# Fitting a nanobody to a helix and strand of a DUF4911 protein

The surface this nanobody covers is made of a helix, a neighboring strand and the loops at either end of that strand. It offers small hydrophobic side chains, exposed backbone and a scattering of charges, and it belongs to a DUF4911 domain-containing protein from Bdellovibrionota. All structures and binding outcomes here are computed predictions, not measurements.

Target: MANPSKSTPMNIPNDPTQSILKWIRLRSEDSAFVYTVLEASEGVCAYSTLEHRPGDRHRDIELIVPIGFISEVDRILADLVTQLEGECYVLPESPESKQNS

Starting nanobody: QVQLVESGGGSVQAGGSLRLSCAASGQTLSDYTTGWFRQAPGKEREGVAALSSLVSKTYYADSVKGRFTVSLDNAKNTVYLQMNSLKPEDTALYYCAAIRGFRPGALRPESYDYWGQGTQVTVSA

Structure prediction before any mutation:
Amino acid sequence: MANPSKSTPMNIPNDPTQSILKWIRLRSEDSAFVYTVLEASEGVCAYSTLEHRPGDRHRDIELIVPIGFISEVDRILADLVTQLEGECYVLPESPESKQNS
Amino acid sequence: QVQLVESGGGSVQAGGSLRLSCAASGQTLSDYTTGWFRQAPGKEREGVAALSSLVSKTYYADSVKGRFTVSLDNAKNTVYLQMNSLKPEDTALYYCAAIRGFRPGALRPESYDYWGQGTQVTVSA
């Protein structure tokens, strides 16, 4: 059962400092590469690796994306999904609202 | 579970236009990648166009680029396929499909979990 209270409502209308959240899932061995891509993007978003369990083959990354950079981040994520071919995908909601092992 | 219902099919002369609609219920399409597929009698189902709001991207088969446009109306939870400059070769049963999230293979039928029943498009010479 999803836990909607874990969502972070960061979208305030007409506030240019607003951010939104995005999430991606990738293989654990791809995380260093993905971090390199995000670091090379020079501050378009903040990100953190979400909690995972021993033995998980995936890593989930939460991105905090300022409103003004949504298009740039979307391009980066679309490129990552293409480059990692089915081993990276964009999640529509926080994976922490689903406790699934 | 998302349910998809296509509408807007019909008969038109070559050079004409049609707009297909795919209304979704049960879930918000902004969380999905949505695709349009078509199948003519005796042929395999093929991808036509797809859209993902998750990364603001659209995809088109080469045969329809410049003629077809896919779009989403979030308020109506409906995805559209605007088909212009129609040709007899576009005659087919058109399906709407959806999958949660954004993954590779936006124009591949095997990438999609949910399907509508289809709407017929017939283009006469």

Numbering runs sequentially along each chain, without an antibody numbering scheme. At the start, the binder's CDR2 lies against the target's helix at Asp74 and Ala78. CDR3 reaches Val81 on that helix and follows the strand through Tyr89 and Val90, while all three CDRs meet the target's Pro92. Each design is made from, and compared with, the best so far, called the working design.

## The loops around the helix and Pro92

S56K/R100L/F102L ranks far worse, with no reliable binding pose predicted. Before the change, the binder's Ser56 hydrogen-bonds to the target's Asp74, Arg100 forms a salt bridge with the target's Glu93, and Phe102 covers the target's Ala78, Val81 and Val90. Leucine at 100 cannot keep that salt bridge, but the blame could lie with any of the replacements.

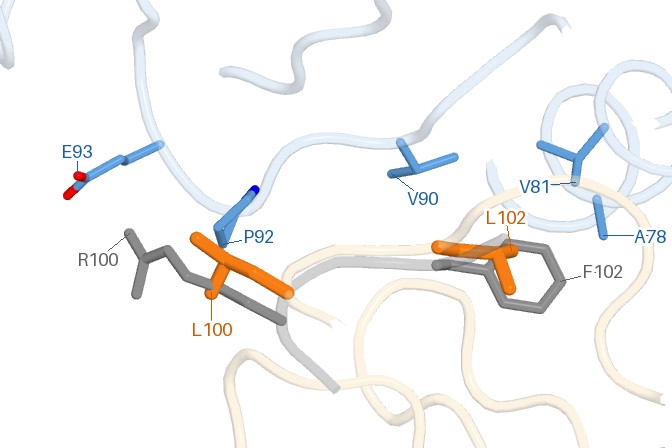
F102L and R100L near the target's Ala78, Val81, Val90, Pro92 and Glu93, with old side chains in gray, new ones in orange and target residues in blue. Each close-up shows one of several predicted models, with close polar atoms joined by dashes; the text counts only contacts that most of the models share.

D31W/L54N also ranks far worse and yields no dependable pose. The binder's Asp31 and Leu54 both rest against the target's Pro92. Tryptophan may crowd that spot, or asparagine may be too polar for the proline ring.

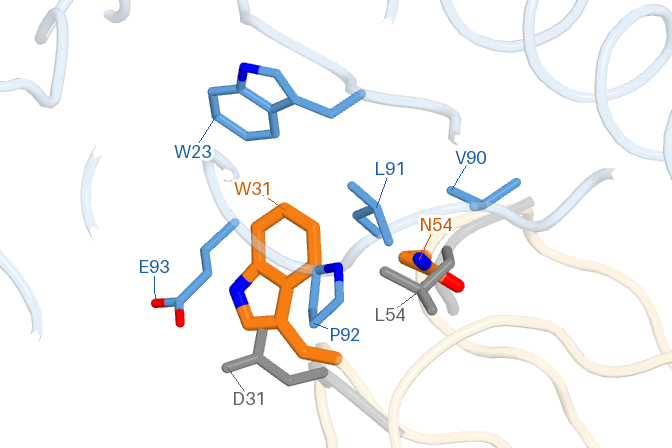
L54N and D31W laid onto the earlier pose, near the target's Trp23, Val90, Pro92 and Glu93.

With V55A/R100M/G101Y, the ranking is far worse and the pose uncertain. Alanine trims the binder's Val55, which touches the target's Asp74 and Ala78, and methionine removes the charge at 100. Tyrosine adds a ring where the binder's Gly101 only grazes the target's Val90 and Pro92. These effects cannot be separated.

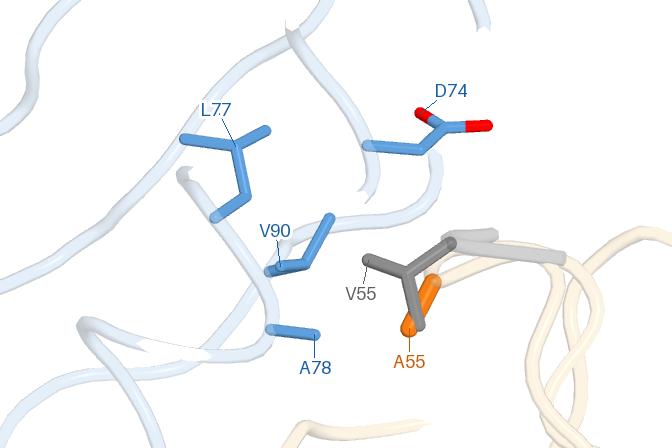
V55A laid onto the earlier pose, beside the target's Asp74, Leu77, Ala78 and Val90.

K57V/R100L/P104I ranks far worse, without a trustworthy pose. The binder's Lys57 had leaned on the target's Ala78, and Pro104 on the target's Val81, Glu85 and Gly86. Hydrophobic replacements there and at 100 may suit the polar rim of this site poorly.

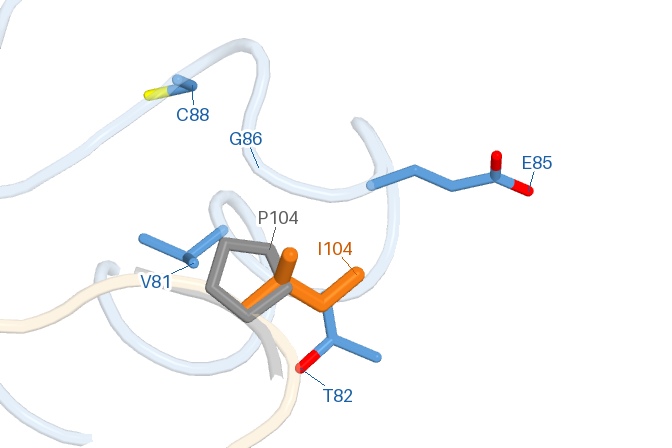
P104I near the target's Val81, Thr82, Glu85, Gly86 and Cys88.

L54V on its own ranks far worse, and the model cannot place the binder with confidence. The binder's Leu54 makes a backbone hydrogen bond to the target's Lys22 and lies against Pro92. Valine is also hydrophobic, but it is shorter and branches next to the backbone, so reach and shape probably matter here.

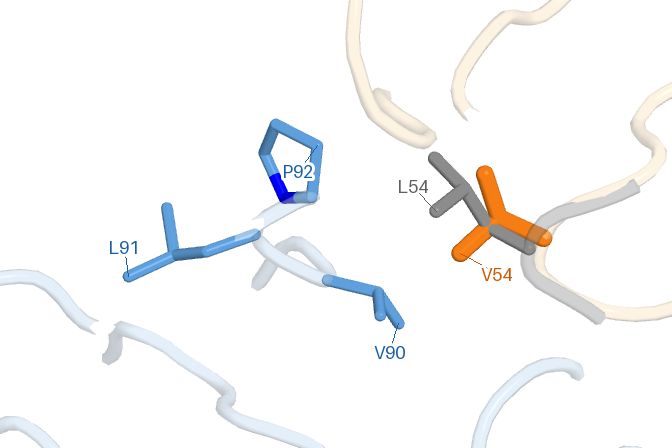
L54V beside the target's Val90, Leu91 and Pro92.

## CDR3 along the strand

R100K/F102K ranks far worse, leaving the pose unresolved. Lysine keeps the binder's positive charge at 100, but at 102 it brings a charge to the target's Val81 and Val90, where a phenyl ring had been. That mismatch is a plausible cause, though it is not tested alone.

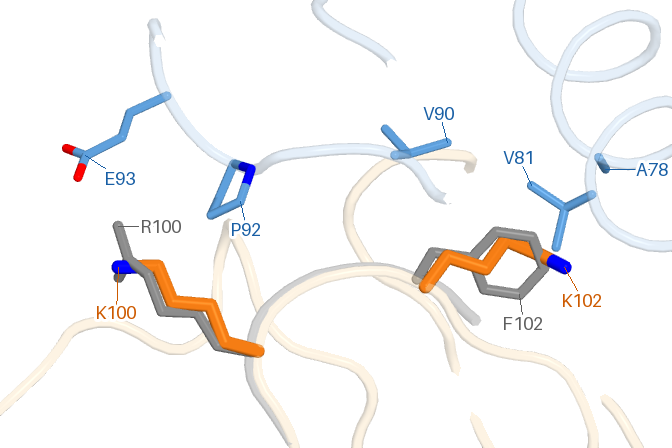
F102K and R100K laid onto the earlier pose, near the target's Ala78, Val81, Val90, Pro92 and Glu93.

T34V/R100Y ranks better and becomes the working design. The binder's Arg100 had paired with the target's Glu93, but it also sat near the like-charged Lys98. Tyrosine keeps the contact with Pro92 and hydrogen-bonds to that lysine, which may be worth more than the lost salt bridge. The binder's Asp31 also gains a salt bridge to the target's Lys6. Position 34 has no steady target contact as either residue, though it could contribute indirectly.

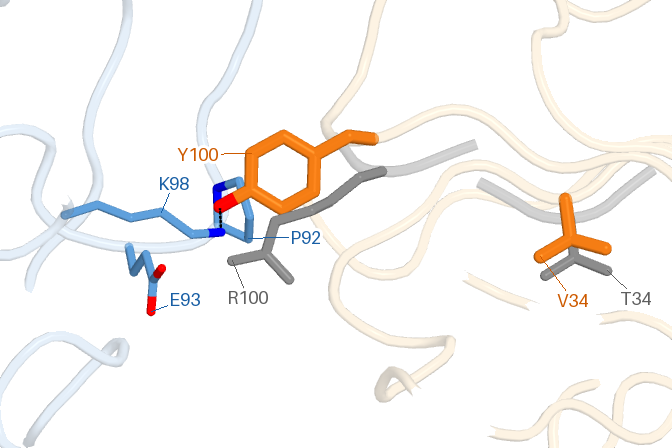
R100Y and T34V, with the target's Pro92, Glu93 and Lys98.

T28P/F102L/P104K ranks far better, and all three replacements are carried forward. The binder's Leu102 gives up the target's Ala78 but keeps Val81, Val90 and the backbone-to-backbone hydrogen bond with Val90. Lys104 trades proline's surface contacts for a hydrogen bond to the backbone of the target's Leu84, and the binder's Val55 now reaches Val90 too. Position 28 makes no lasting contact before or after. The credit belongs to the set, but F102L also appeared in the first design, so leucine there is evidently workable in the right company.

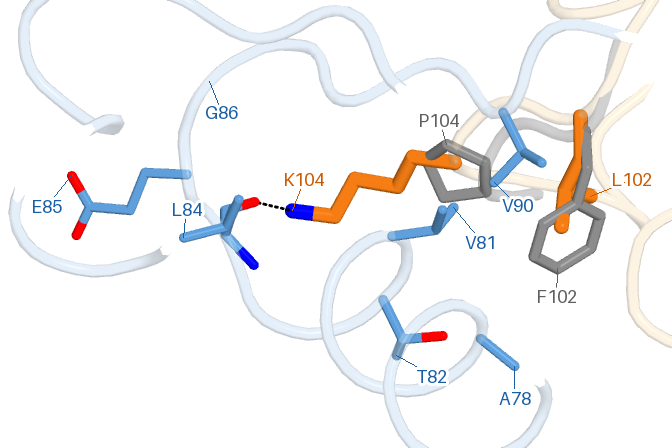
F102L and P104K among the target's Ala78, Val81, Leu84, Glu85, Gly86 and Val90.

K104M ranks far worse. Methionine rests against the target's Glu85 and Gly86, but the hydrogen bond to the Leu84 backbone is gone. Carbonyls at the end of a helix are good partners for a lysine's amino group, which suggests that this spot rewards a charged donor more than a side chain of similar length.

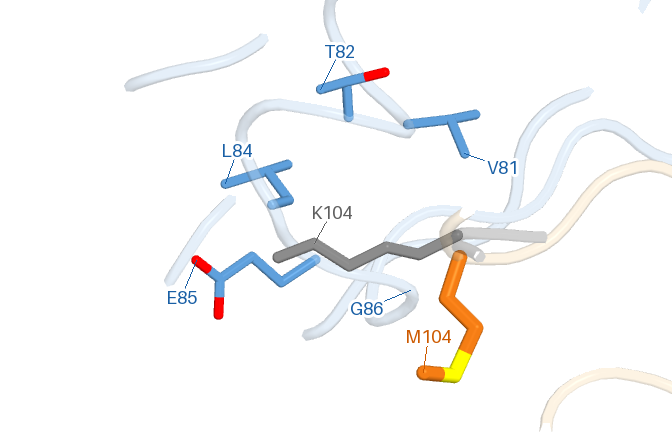
K104M near the target's Val81, Leu84, Glu85 and Gly86.

For L102I the result is far worse, with no credible pose. Isoleucine has the same atoms as leucine but branches closer to the backbone. That may spoil the fit against the target's Val81 and Val90, or disturb the backbone pairing with Val90.

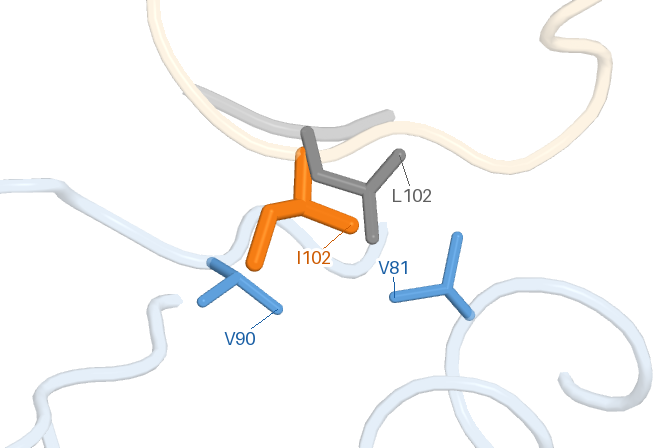
L102I laid onto the earlier pose, against the target's Val81 and Val90.

## CDR2 against the helix

V55D ranks far worse and has no settled pose. The binder's Val55 touches the target's Asp74, Ala78 and Val90. An aspartate would put a negative charge beside another one and against nonpolar side chains, both likely penalties.

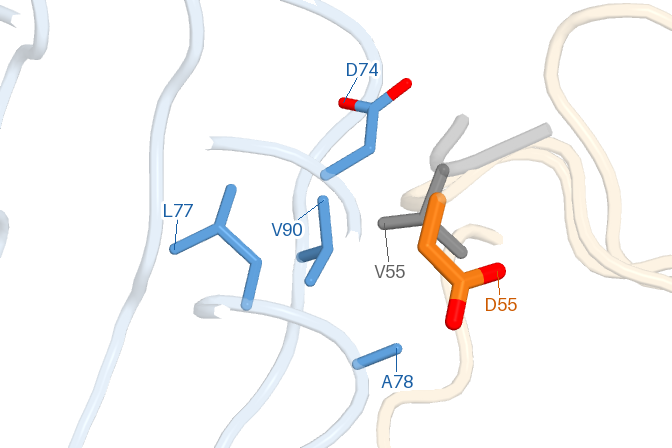
V55D laid onto the earlier pose, near the target's Asp74, Leu77, Ala78 and Val90.

Y59G ranks worse. The binder's Tyr59 only brushes the target's Ala78, and glycine makes no steady contact. So light a touch hardly explains the drop, and the tyrosine may also help support the binder's own structure.

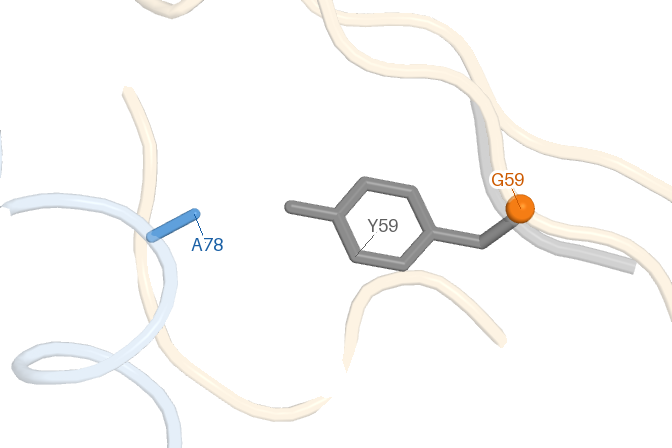
Y59G with the target's Ala78.

## The strand contacts and their surroundings

R103K ranks about the same, and the working design keeps its arginine. Both side chains lie against the target's Tyr89, suggesting that either long, basic residue can serve.

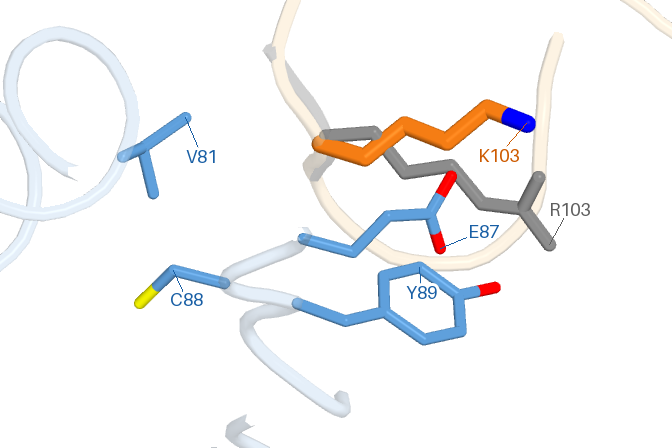
R103K near the target's Val81, Glu87, Cys88 and Tyr89.

G101L ranks far worse, with no convincing pose. The binder's Gly101 makes only glancing contact with the target's Val90 and Pro92, but that need not mean there is room to fill. Leucine may collide with the target or prevent a backbone shape that glycine allows.

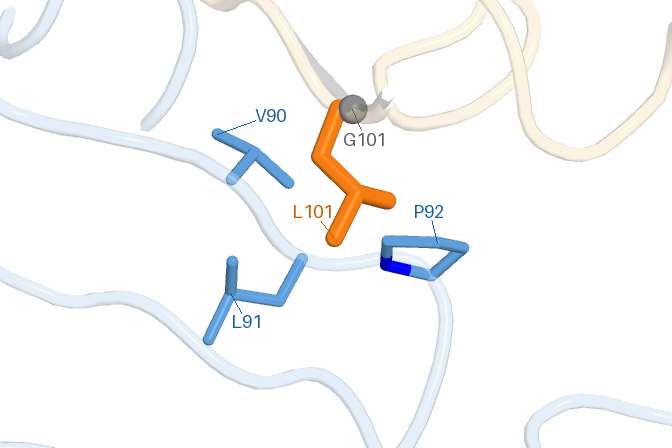
G101L laid onto the earlier pose, beside the target's Val90, Leu91 and Pro92.

Y59D/L102I ranks far worse, and its placement is again uncertain. Isoleucine at the binder's 102 had this effect alone, so little can be learned about putting an aspartate near the target's Ala78.

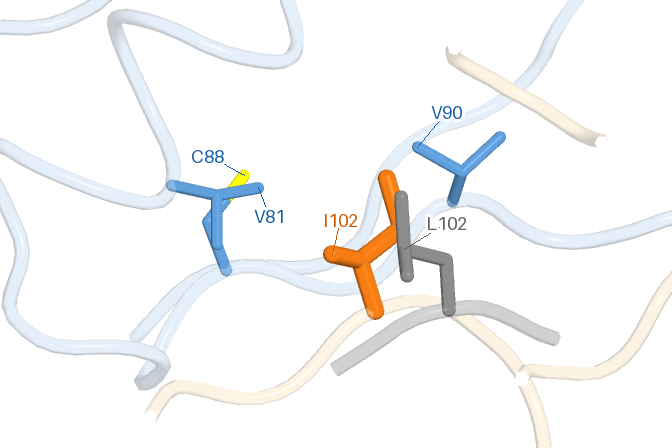
L102I near the target's Val81, Cys88 and Val90.

D31Q/L102Y ranks worse. The binder's Gln31 still meets the target's Pro92 but loses the salt bridge to Lys6. Tyr102 keeps the Val81 and Val90 contacts, including the backbone bond, and reaches Ala78 as phenylalanine did. Meanwhile the binder's Lys104 loses its bond to the target's Leu84 backbone and settles against Glu85. Either lost polar contact could account for the decline.

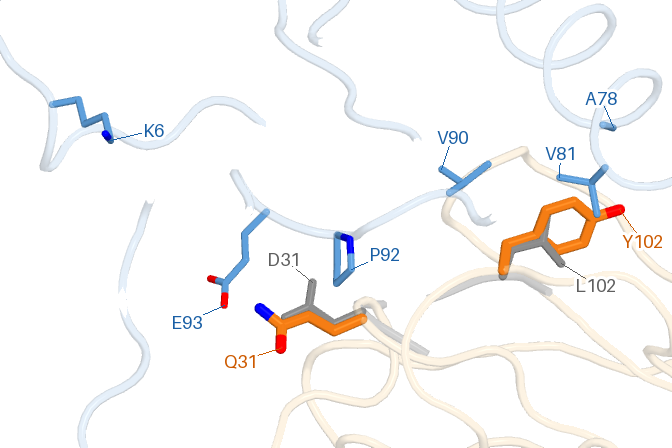
L102Y and D31Q, with the target's Lys6, Ala78, Val81, Val90, Pro92 and Glu93.

A106V ranks better and joins the working design. Neither residue has a steady target contact, and the binder's Val55 loses its touch on the target's Val90. The contacts do not explain the gain, though valine might help steady CDR3.

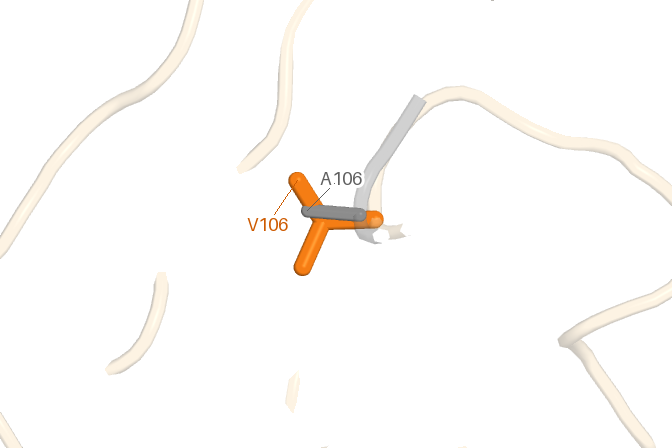
A106V, with no target residue close enough to be drawn.

D31T/Y59R/L102D ranks far worse and gives no reliable pose. It alters the binder's contacts with the target's Pro92 and Ala78, and brings a carboxylate to Val81 and Val90. Burying that charge is the likeliest problem, although the design does not isolate it.

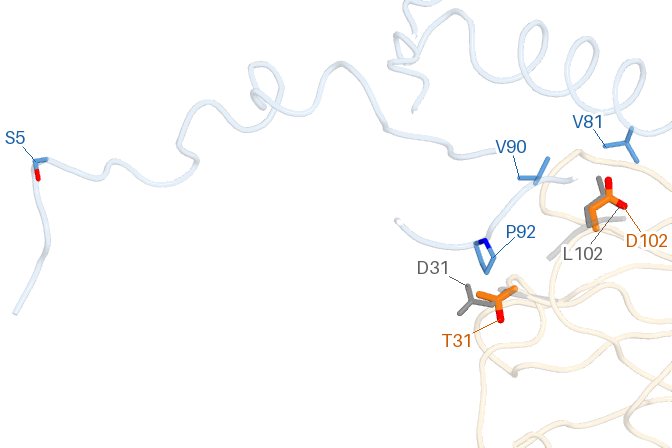
L102D and D31T, with the target's Ser5, Val81, Val90 and Pro92.

## What this target wants

The best design carries T28P/T34V/R100Y/F102L/P104K/A106V. It ranks far better than the starting nanobody, and its interface is predicted with confidence.

Final nanobody: QVQLVESGGGSVQAGGSLRLSCAASGQPLSDYTVGWFRQAPGKEREGVAALSSLVSKTYYADSVKGRFTVSLDNAKNTVYLQMNSLKPEDTALYYCAAIYGLRKGVLRPESYDYWGQGTQVTVSA

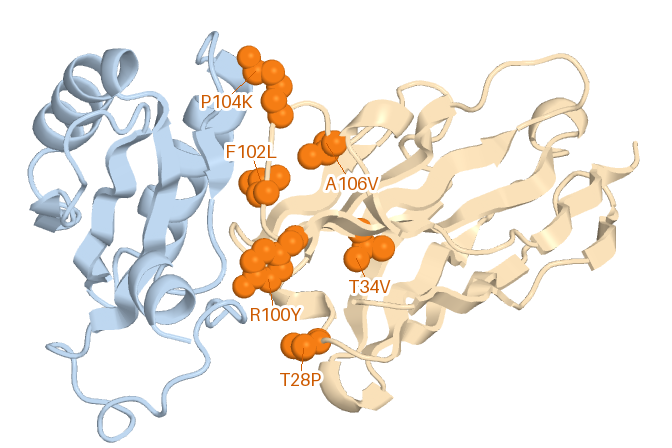
The whole final complex, with the target in pale blue, the binder in pale orange and the side chains that differ from the start as orange spheres.

The predictions favor a CDR3 that follows the target's strand closely. The binder's Leu102 covers Val81 and Val90 and pairs with the Val90 backbone. Aromatic rings can make those contacts too, but isoleucine and the designs with a charge there lose the pose. Next door, the binder does best with glycine at 101 and accepts arginine or lysine at 103, against the target's Tyr89.

On either side, the predictions favor hydrogen-bonding side chains. In the final model, the binder's Lys104 bonds to the backbone of the target's Leu84 and Glu85, which methionine cannot mimic. The binder's Tyr100 lies on the target's Pro92, hydrogen-bonds to Glu93 and makes a backbone bond to Tyr89.

Elsewhere on the binder, the favored choices are leucine at 54 and aspartate at 31 by the target's Pro92, valine at 55 against the helix, tyrosine at 59 and valine at 106. The changes to avoid are shortening Leu54, placing an acid at 55, stripping Tyr59 to glycine and adding bulk at 101. Even a swap between similar hydrophobic residues can be costly for predicted binding on this surface.